Reading a nanobody against bacterial ATP synthase subunit delta, one substitution at a time

Target, bacterial ATP synthase subunit delta: MKKITAKQYATSLYQAIKEAEGDEQKQKIRNFLEVVKKRKDLKLLKKIFISFTEVYQKEEGILKAEVTFSRDLNSKIKEEVKNWLKDYTGRTATVEEKIDESILGGVIVKFEDTILDASLKNSLKRLQSSLLK
Starting nanobody, with residues counted in order along each chain: EVQLVESGGGLVQTGGSLRLSCTASGSISSFFNIGWYRQVPGTQYELVAGIIGEGYTFYEDSVKGRFTISRDNAKNTLYLQMNSLKPEDTGMYYCAGFSLSRGSRSWGQGTQVTVSS

Folding the sequences together gives this model.
């Protein structure tokens, strides 16, 4: 039997489901797991699980954003930044929080090679209406 | 967003048992995969056990035969039965699930497990 690596399984799973939704997606996942079982590779499931998450996020272009506040974030502000990033970039964002009291107020959003530095009162409006990068 | 809340942690003697629960605010079966992670402060998170698809399970080698993961879709609850506990099992235990629709992992707040010698 030809040996298949966890990464090869993960990549194959991603290719099978990337355009599928709902019940079709569930069926393709079911079929994939049956193939892994028939090939007697269920021992690789942990590695496949880890590899697939990485492949999925990379291929779907999930944006990793670092958000710095002068004080503790609340969940409302965090969600507003995620929504703005999705509207602005068209991509789902994962937010990493930082607290830096030295910025005196407002928010700094870093993603890829972009830095948006804004005061608290107008920060969300300026982020929503962001000028060309 | 589906919220996850862990419970069932505590202090137990070596050789003892604990059952962790993770209750979801929505359908727990909507996750592509869901599992338990643990962390000793100052260390990396370790994936302890997981469920993928319709019920395929996997475990970290150090817990195989001692821990059992299970899921009750009707109660939207994930469980981790931990038997024959060792001091090395001490840590903060987190429930986490990966949602394909959101492209991200949802995490609970954690529950502390402490195993004394």
């Amino acid at each position: 039997m030809k040996k298949i690596t966890a990464k090869q399984y993960a990549t194959s799973l991603y290719q099978a489901i990337k355009e599928a939704e709902g019940d079709e997606q569930k069926q393709k996942i079911r079929n994939f797991l049956e193939v892994v079982k028939k090939r007697k590779d269920l021992k690789l499931l942990k590695k496949i699980f880890i590899s697939f998450t990485e492949v999925y996020q990379k291929e779907e272009g999930i944006l990793k954003a670092e958000v710095t506040f002068s004080r503790d974030l609340n969940s409302k502000i965090k969600e507003e930044v995620k929504n703005w990033l999705k509207d602005y970039t068209g991509r789902t964002a994962t937010v990493e929080e930082k607290i830096d009291e030295s910025i005196l107020g407002g928010v700094i959003v870093k993603f890829e090679d972009t830095i948006l530095d804004a005061s608290l009162k107008n920060s969300l409006k300026r982020l929503q209406s962001s000028l060309l990068k | 967003e589906v919220q996850l809340v862990e419970s069932g942690g505590g202090l137990v003697q070596t050789g003892g048992s604990l059952r962790l629960s993770c209750t979801a605010s929505g359908s727990i079966s909507s996750f592509f995969n869901i599992g338990w992670y643990r962390q000793v402060p100052g260390t990396q998170y370790e994936l302890v056990a997981g469920i993928i698809g319709e019920g395929y399970t996997f475990y970290e080698d150090s817990v195989k035969g001692r821990f059992t993961i299970s899921r009750d879709n009707a109660k939207n609850t994930l469980y981790l039965q931990m038997n024959s506990l060792k001091p090395e099992d001490t840590g903060m235990y987190y429930c986490a699930g990966f949602s394909l629709s959101r492209g991200s992992r949802s995490w609970g707040q954690g529950t502390q497990v402490t195993v004394s010698s």
Every structure and every effect on binding described here is computed by a prediction model; nothing has been measured, so treat each result as a reasonable guess.

Begin with the second binding loop, CDR2, where the nanobody carries Tyr56. The first round makes the substitution Tyr56Trp, trading one large aromatic side chain for a larger one that has no hydroxyl. What happens to binding?

Prediction: Tyr56Trp leaves affinity about where it was, so the starting design remains the parent sequence. Tyr56 sits among the target's Leu33, Lys37, Leu42 and Leu45 and hydrogen-bonds to the target's Glu34. Trp56 keeps Leu33, Lys37 and Leu42 and lies against Glu34, but gives up the hydrogen bond and Leu45. The whole nanobody also shifts: Ile52 gains the target's Phe49, while Glu54 loses its packing against Arg30 and Leu100 loses Ile17. Gains and losses may roughly cancel.

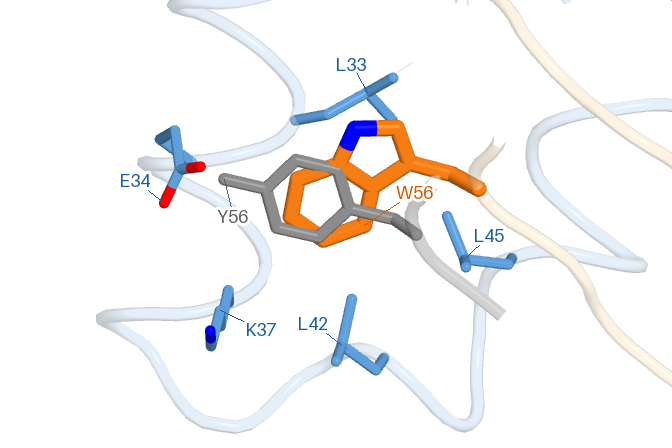
Tyr56Trp, with the old side chain in gray, the new one in orange and the target's Leu33, Glu34, Lys37, Leu42 and Leu45 in blue. Throughout, dashed lines are the polar contacts of just the one model drawn; the text counts only contacts that most of the models share.

Now move to the third loop, CDR3. Arg105 lies at the rim of the interface, just grazing the target's Thr53. What does Arg105His do, replacing a long, positively charged side chain with a shorter one that is mostly uncharged at neutral pH?

Prediction: the effect of Arg105His is positive, and this variant becomes the parent sequence. His105 itself does little, making only slight contact with the target's Phe49. The larger change is around it: the pose moves, and the nanobody's Phe32 and Phe98 now both rest against Phe49. One inference is that a smaller side chain with less charge sits more easily beside this greasy patch, though contacts this slight can't prove it.

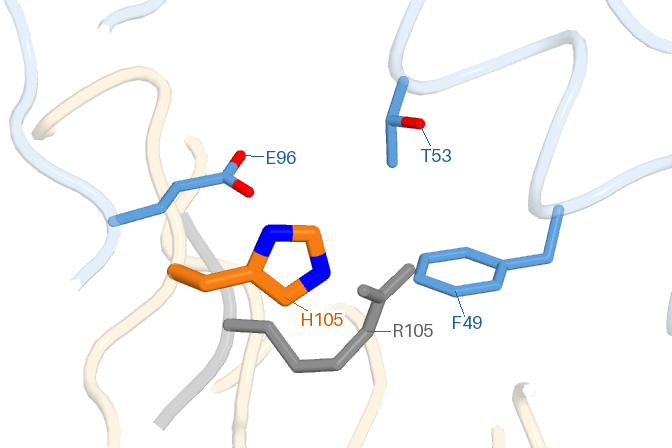
Arg105His, with the target's Phe49, Thr53 and Glu96 drawn.

Ile52, in CDR2, rests on the target's Leu33. Ile52Leu keeps the same atoms and the same greasy character, and only moves the branch in the side chain. Does so small a substitution matter?

Prediction: Ile52Leu is expected to hurt, and by a large margin, so the parent sequence stands. The model no longer finds a placement it trusts, which leaves no new contacts to compare with the old one to Leu33. Size and polarity are nearly identical in the two residues, so they don't account for the drop. Side-chain shape is a possible cause, but the contacts don't show it.

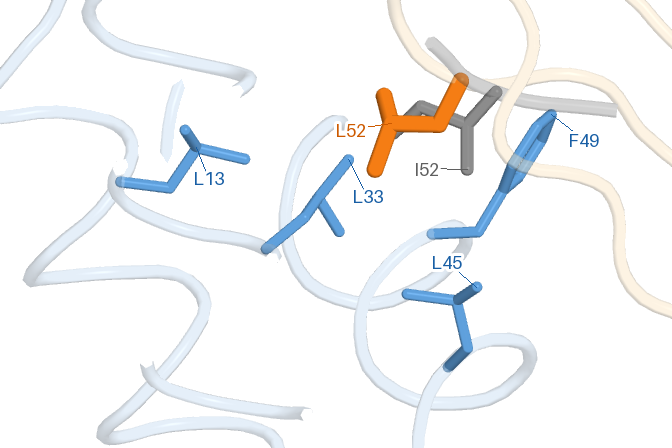
Ile52Leu, with the target's Leu13, Leu33, Leu45 and Phe49 drawn.

Phe98, in CDR3, touches the target's Phe49, Thr53, Tyr56 and Gln57, a mixture of greasy and polar neighbors. Phe98Tyr keeps the ring and adds a hydroxyl. Would you make this substitution?

Prediction: affinity is far lower with Phe98Tyr, and it is not carried forward. Phe98 had four target neighbors, and for Tyr98 the model offers no dependable pose at all. An added polar group can be costly where a ring is buried, but some of these neighbors are polar themselves, so the contacts leave the size of the loss unexplained.

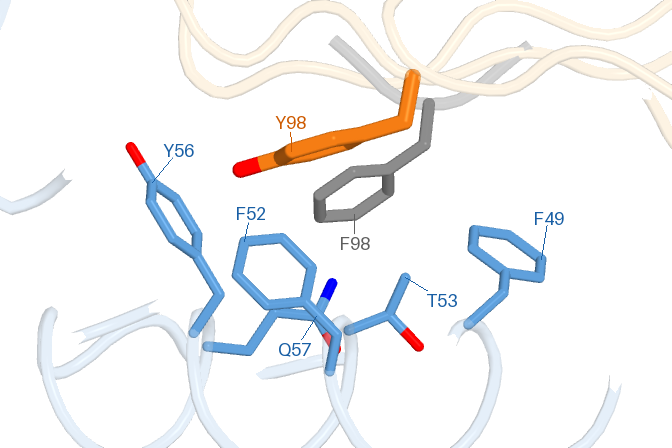
Phe98Tyr, laid onto the earlier design's pose, with the target's Phe49, Phe52, Thr53, Tyr56 and Gln57 drawn.

The next round changes two places at once: Phe32Leu in the first loop, CDR1, and Ser104Ala in CDR3. One removes an aromatic ring, the other a small hydroxyl. How does the pair fare?

Prediction: Phe32Leu/Ser104Ala has a negative effect, and the parent sequence is kept. Phe32 reaches the target's Leu13, Ile29, Phe49 and Phe52, whereas Leu32 holds only Ile29 and Phe52. Ser104 rests on the target's Thr94, and Ala104 has no lasting contact. Phe98 also loses Phe49 and Gln57. Leucine's smaller, ringless side chain probably covers less of the greasy patch, but the two changes came together and the loss can't be assigned to either.

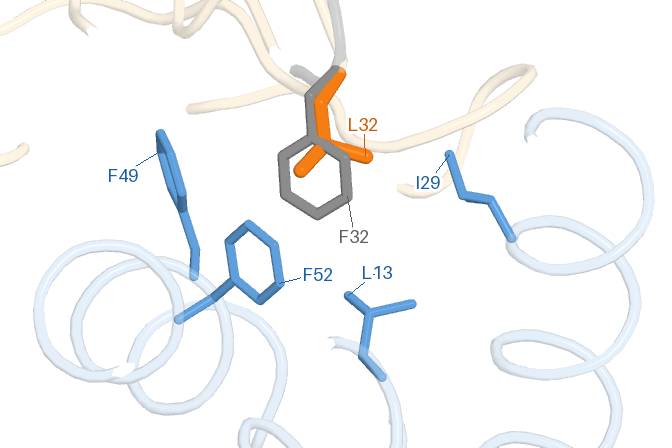
Phe32Leu, with the target's Leu13, Ile29, Phe49 and Phe52 drawn.

Back in CDR2, consider Tyr56Phe/Phe58Leu. The first substitution strips the hydroxyl from Tyr56, and the second replaces an aromatic ring with a smaller greasy side chain. What should we expect?

Prediction: Tyr56Phe/Phe58Leu is much worse than the parent sequence, which stays in place. Before the change, Tyr56 touches the target's Leu33, Lys37 and Leu42 and hydrogen-bonds to Glu34, while Phe58 lies on Leu45, Lys46 and Phe49. Afterward there is no reliable pose to read. Phe56 can't make the side-chain hydrogen bond, but neither could Trp56, which cost little in the first round. Losing that bond therefore seems an incomplete explanation, and the pair doesn't show which change did the harm.

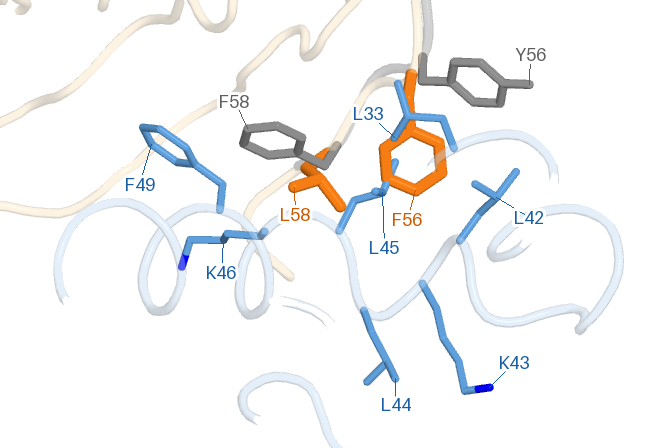
Tyr56Phe/Phe58Leu, laid onto the earlier design's pose, with the target's Leu33, Leu42, Lys43, Leu44, Leu45, Lys46 and Phe49 drawn.

Arg102, in CDR3, sits near the target's Lys82, positive beside positive. Arg102Lys keeps the charge on a different side chain. Does binding notice?

Prediction: Arg102Lys makes no real difference, and the parent sequence carries on unchanged. Arg102 had only that unfavorable neighbor, Lys82, and Lys102 merely skims the target's Ile62. Since both residues are positively charged and neither makes a strong contact, a flat result is unsurprising.

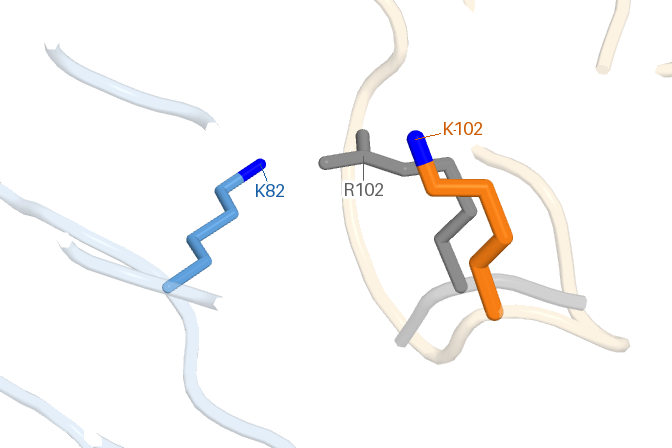
Arg102Lys, with the target's Lys82 drawn.

Glu54, in CDR2, forms a salt bridge with the target's Arg30 and also lies against it. In Glu54Asp/His105Tyr, the acid becomes one carbon shorter and the CDR3 histidine becomes a larger aromatic. Is this better or worse?

Prediction: affinity is lower for Glu54Asp/His105Tyr, so neither change is kept. Asp54 holds the salt bridge to Arg30 but loses the packing along it, as a shorter side chain might. Tyr105 gains the target's Thr53, where His105 only brushed Phe49. Elsewhere, Tyr56 lets go of Lys37 and Phe98 of Phe49. The drop belongs to the pair, not clearly to either member.

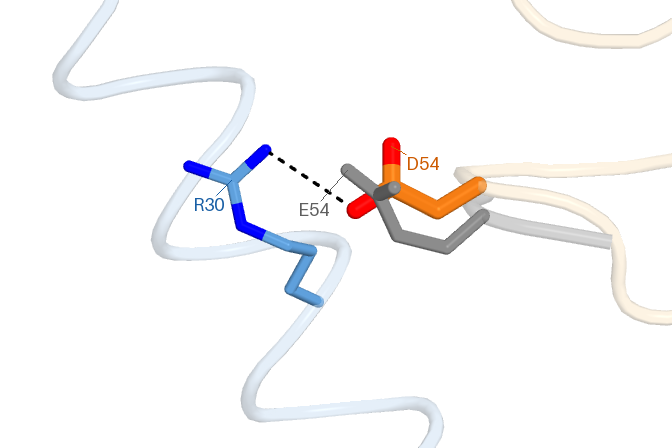
Glu54Asp, with the target's Arg30 drawn.

Now take position 54 by itself. Glu54Leu keeps a side chain of moderate size but removes its negative charge. Can greasy contact stand in for a salt bridge here?

Prediction: Glu54Leu is expected to hurt badly, and the parent sequence remains. Glu54 had both packing and a salt bridge with the target's Arg30, and with Leu54 the model loses its confident pose. Leucine can't pair with a positive charge, which is the likely reason, and here no second substitution clouds the picture.

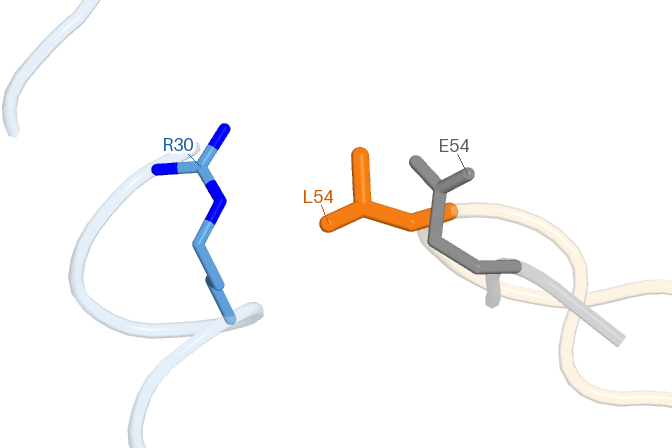
Glu54Leu, with the target's Arg30 drawn.

Tyr56Trp returns, this time with a partner: Gly53Leu/Tyr56Trp. Gly53, also in CDR2, has no side chain and only just meets the target's Leu33. What does a greasy side chain there, beside the tryptophan, bring?

Prediction: Gly53Leu/Tyr56Trp is far better, and it becomes the parent sequence. Leu53 now rests on the target's Ile29, greasy against greasy. Trp56 covers Leu33, Glu34, Lys37 and Leu42, giving up the tyrosine's hydrogen bond to Glu34 as before, and Ile52 adds Leu45. Tryptophan alone was neutral in the first round, which hints that Leu53 matters. But that test was made with Arg105 in place, and Gly53Leu is never tried alone, so the credit stays with the pair.

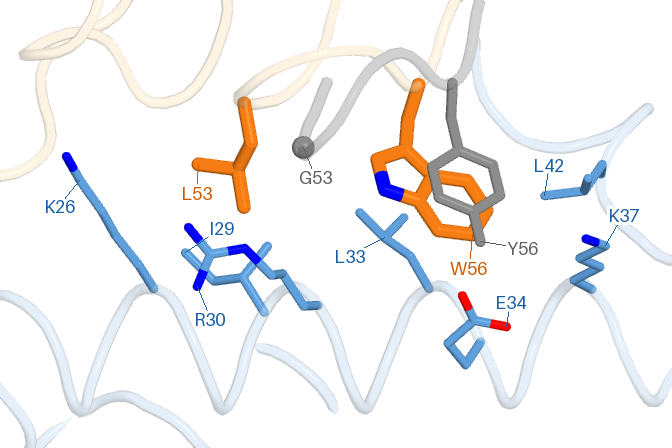
Gly53Leu/Tyr56Trp, with the target's Lys26, Ile29, Arg30, Leu33, Glu34, Lys37 and Leu42 drawn.

Next comes Glu54His/Gly103Leu. Position 54 gets a ring in place of an acid, and position 103, in CDR3, gains a bulky side chain where glycine had none. How does this pair rank?

Prediction: Glu54His/Gly103Leu falls far below the parent sequence and is dropped. Glu54 had its salt bridge with the target's Arg30, and the backbone of Gly103 hydrogen-bonded to the target's Gln57. No trustworthy pose survives to show what replaces them. Losing the negative charge opposite Arg30 is a plausible cause, but Leu103 changed in the same round and may share the blame.

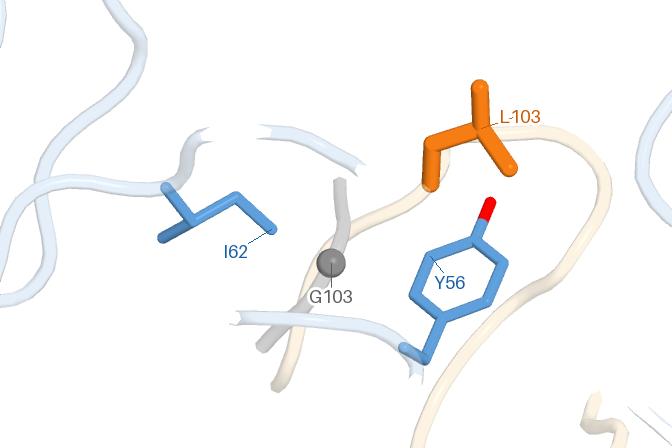
Gly103Leu, laid onto the earlier design's pose, with the target's Tyr56 and Ile62 drawn.

In CDR1, Asn33 lies against the target's Phe49. Asn33Ala shortens the side chain and removes its polar group. Is anything lost?

Prediction: affinity is higher with Asn33Ala, a plain gain, and the variant becomes the parent sequence. The listed contact is the same before and after, since Ala33 still rests on Phe49. What differs is character: a small nonpolar side chain probably suits an aromatic neighbor better than a polar amide does.

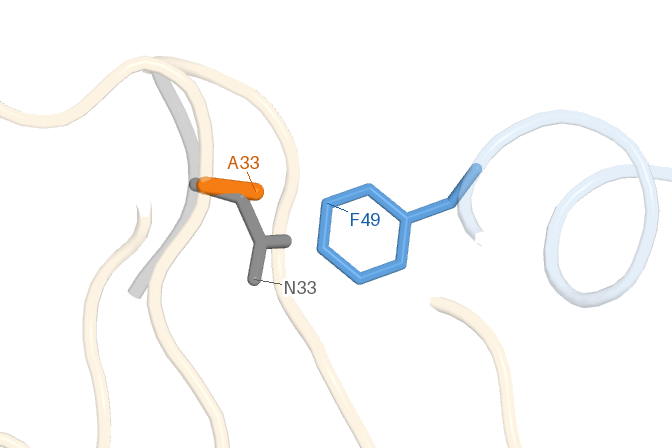
Asn33Ala, with the target's Phe49 drawn.

Phe58, in CDR2, covers the target's Leu45, Lys46 and Phe49. Phe58His keeps a ring, but a smaller and more polar one. Is a ring enough?

Prediction: Phe58His has a strongly negative effect, and the parent sequence holds. All three of Phe58's contacts belong to a pose the model can no longer reproduce with confidence. Histidine's polarity is a likely problem against Leu45 and Phe49, and this time position 58 is tested alone.

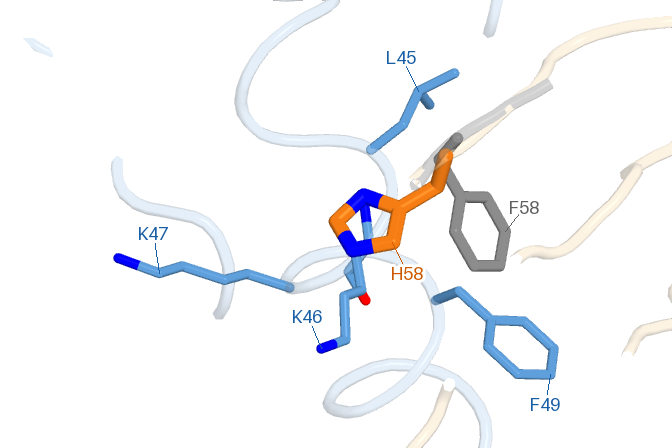
Phe58His, laid onto the earlier design's pose, with the target's Leu45, Lys46, Lys47 and Phe49 drawn.

Phe98Tyr comes back as well, now joined by Thr57Tyr in CDR2. Thr57 touches the target's Leu45 only lightly. Will the added hydroxyl on residue 98 play out as it did before?

Prediction: Thr57Tyr/Phe98Tyr comes out level with the parent sequence, which is retained. Tyr57 touches Leu45 as lightly as Thr57 did. Tyr98 keeps the target's Phe49 and Thr53 but loses Tyr56 and Gln57. The same Phe98Tyr was very costly earlier, in a parent sequence that differed at positions 33, 53 and 56. Either those changes or Tyr57 could be what makes it tolerable, and the contacts don't say which.

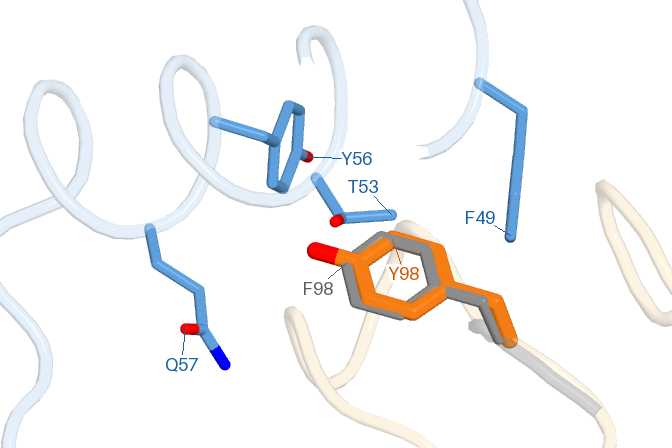
Phe98Tyr, with the target's Phe49, Thr53, Tyr56 and Gln57 drawn.

Finally, return to Gly103, whose backbone hydrogen-bonds to the target's Gln57. Gly103Pro swaps the most flexible residue for the most rigid. Does the loop put up with it?

Prediction: Gly103Pro is neutral, and the parent sequence is not replaced. The backbone hydrogen bond to Gln57 survives, and Pro103 adds contact with the target's Tyr56 and Glu60. Against that, Phe32 loses Leu13. The gain and the loss may offset each other.

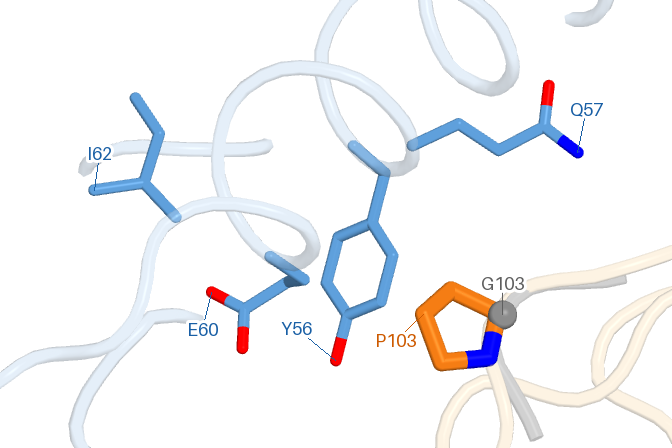
Gly103Pro, with the target's Tyr56, Gln57, Glu60 and Ile62 drawn.

The best design overall is therefore the one reached with Asn33Ala. It differs from the start by Asn33Ala, Gly53Leu, Tyr56Trp and Arg105His, and its predicted affinity is far higher than the starting design's.

Final nanobody: EVQLVESGGGLVQTGGSLRLSCTASGSISSFFAIGWYRQVPGTQYELVAGIILEGWTFYEDSVKGRFTISRDNAKNTLYLQMNSLKPEDTGMYYCAGFSLSRGSHSWGQGTQVTVSS

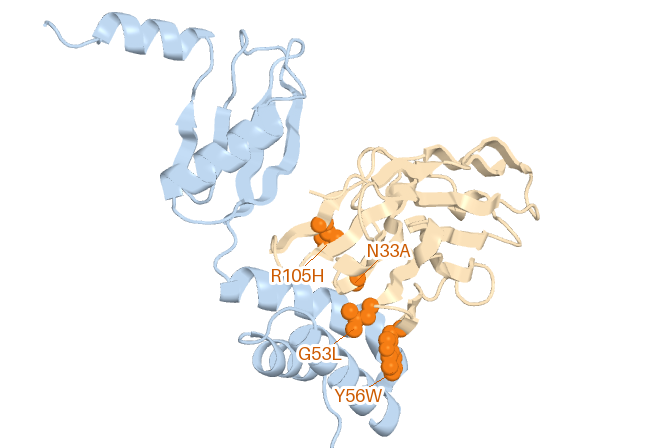
The whole final complex, with the target in pale blue, the nanobody in pale orange and the side chains that differ from the start as orange spheres.

What, then, does this target want from a binder? The predictions favor greasy and aromatic side chains over its helical surface, with one well-placed negative charge. Position 58 should stay phenylalanine: histidine alone is very costly, and leucine fails in company with another change. Position 54 wants glutamate facing the target's Arg30. Leucine alone fails badly, histidine fails in a pair, and even aspartate, which keeps the salt bridge, appears in a pair that does worse.

At position 56, tryptophan is neutral alone and excellent together with Leu53, which reaches the target's Ile29. Position 33 favors a small nonpolar residue against Phe49, and position 52 favors isoleucine over leucine, for reasons the contacts don't reveal. Position 32 probably wants its phenylalanine, though leucine was tried only alongside another change. At 98, phenylalanine is the safer choice, since tyrosine's cost depends on its surroundings. At 105, histidine improves on arginine, while tyrosine was tested only in a losing pair.

Positions 102 and 103 are more forgiving: lysine at 102 and proline at 103 change little, though leucine at 103 was part of a failed pair. Above all, avoid removing the negative charge at 54 or placing a polar ring at 58.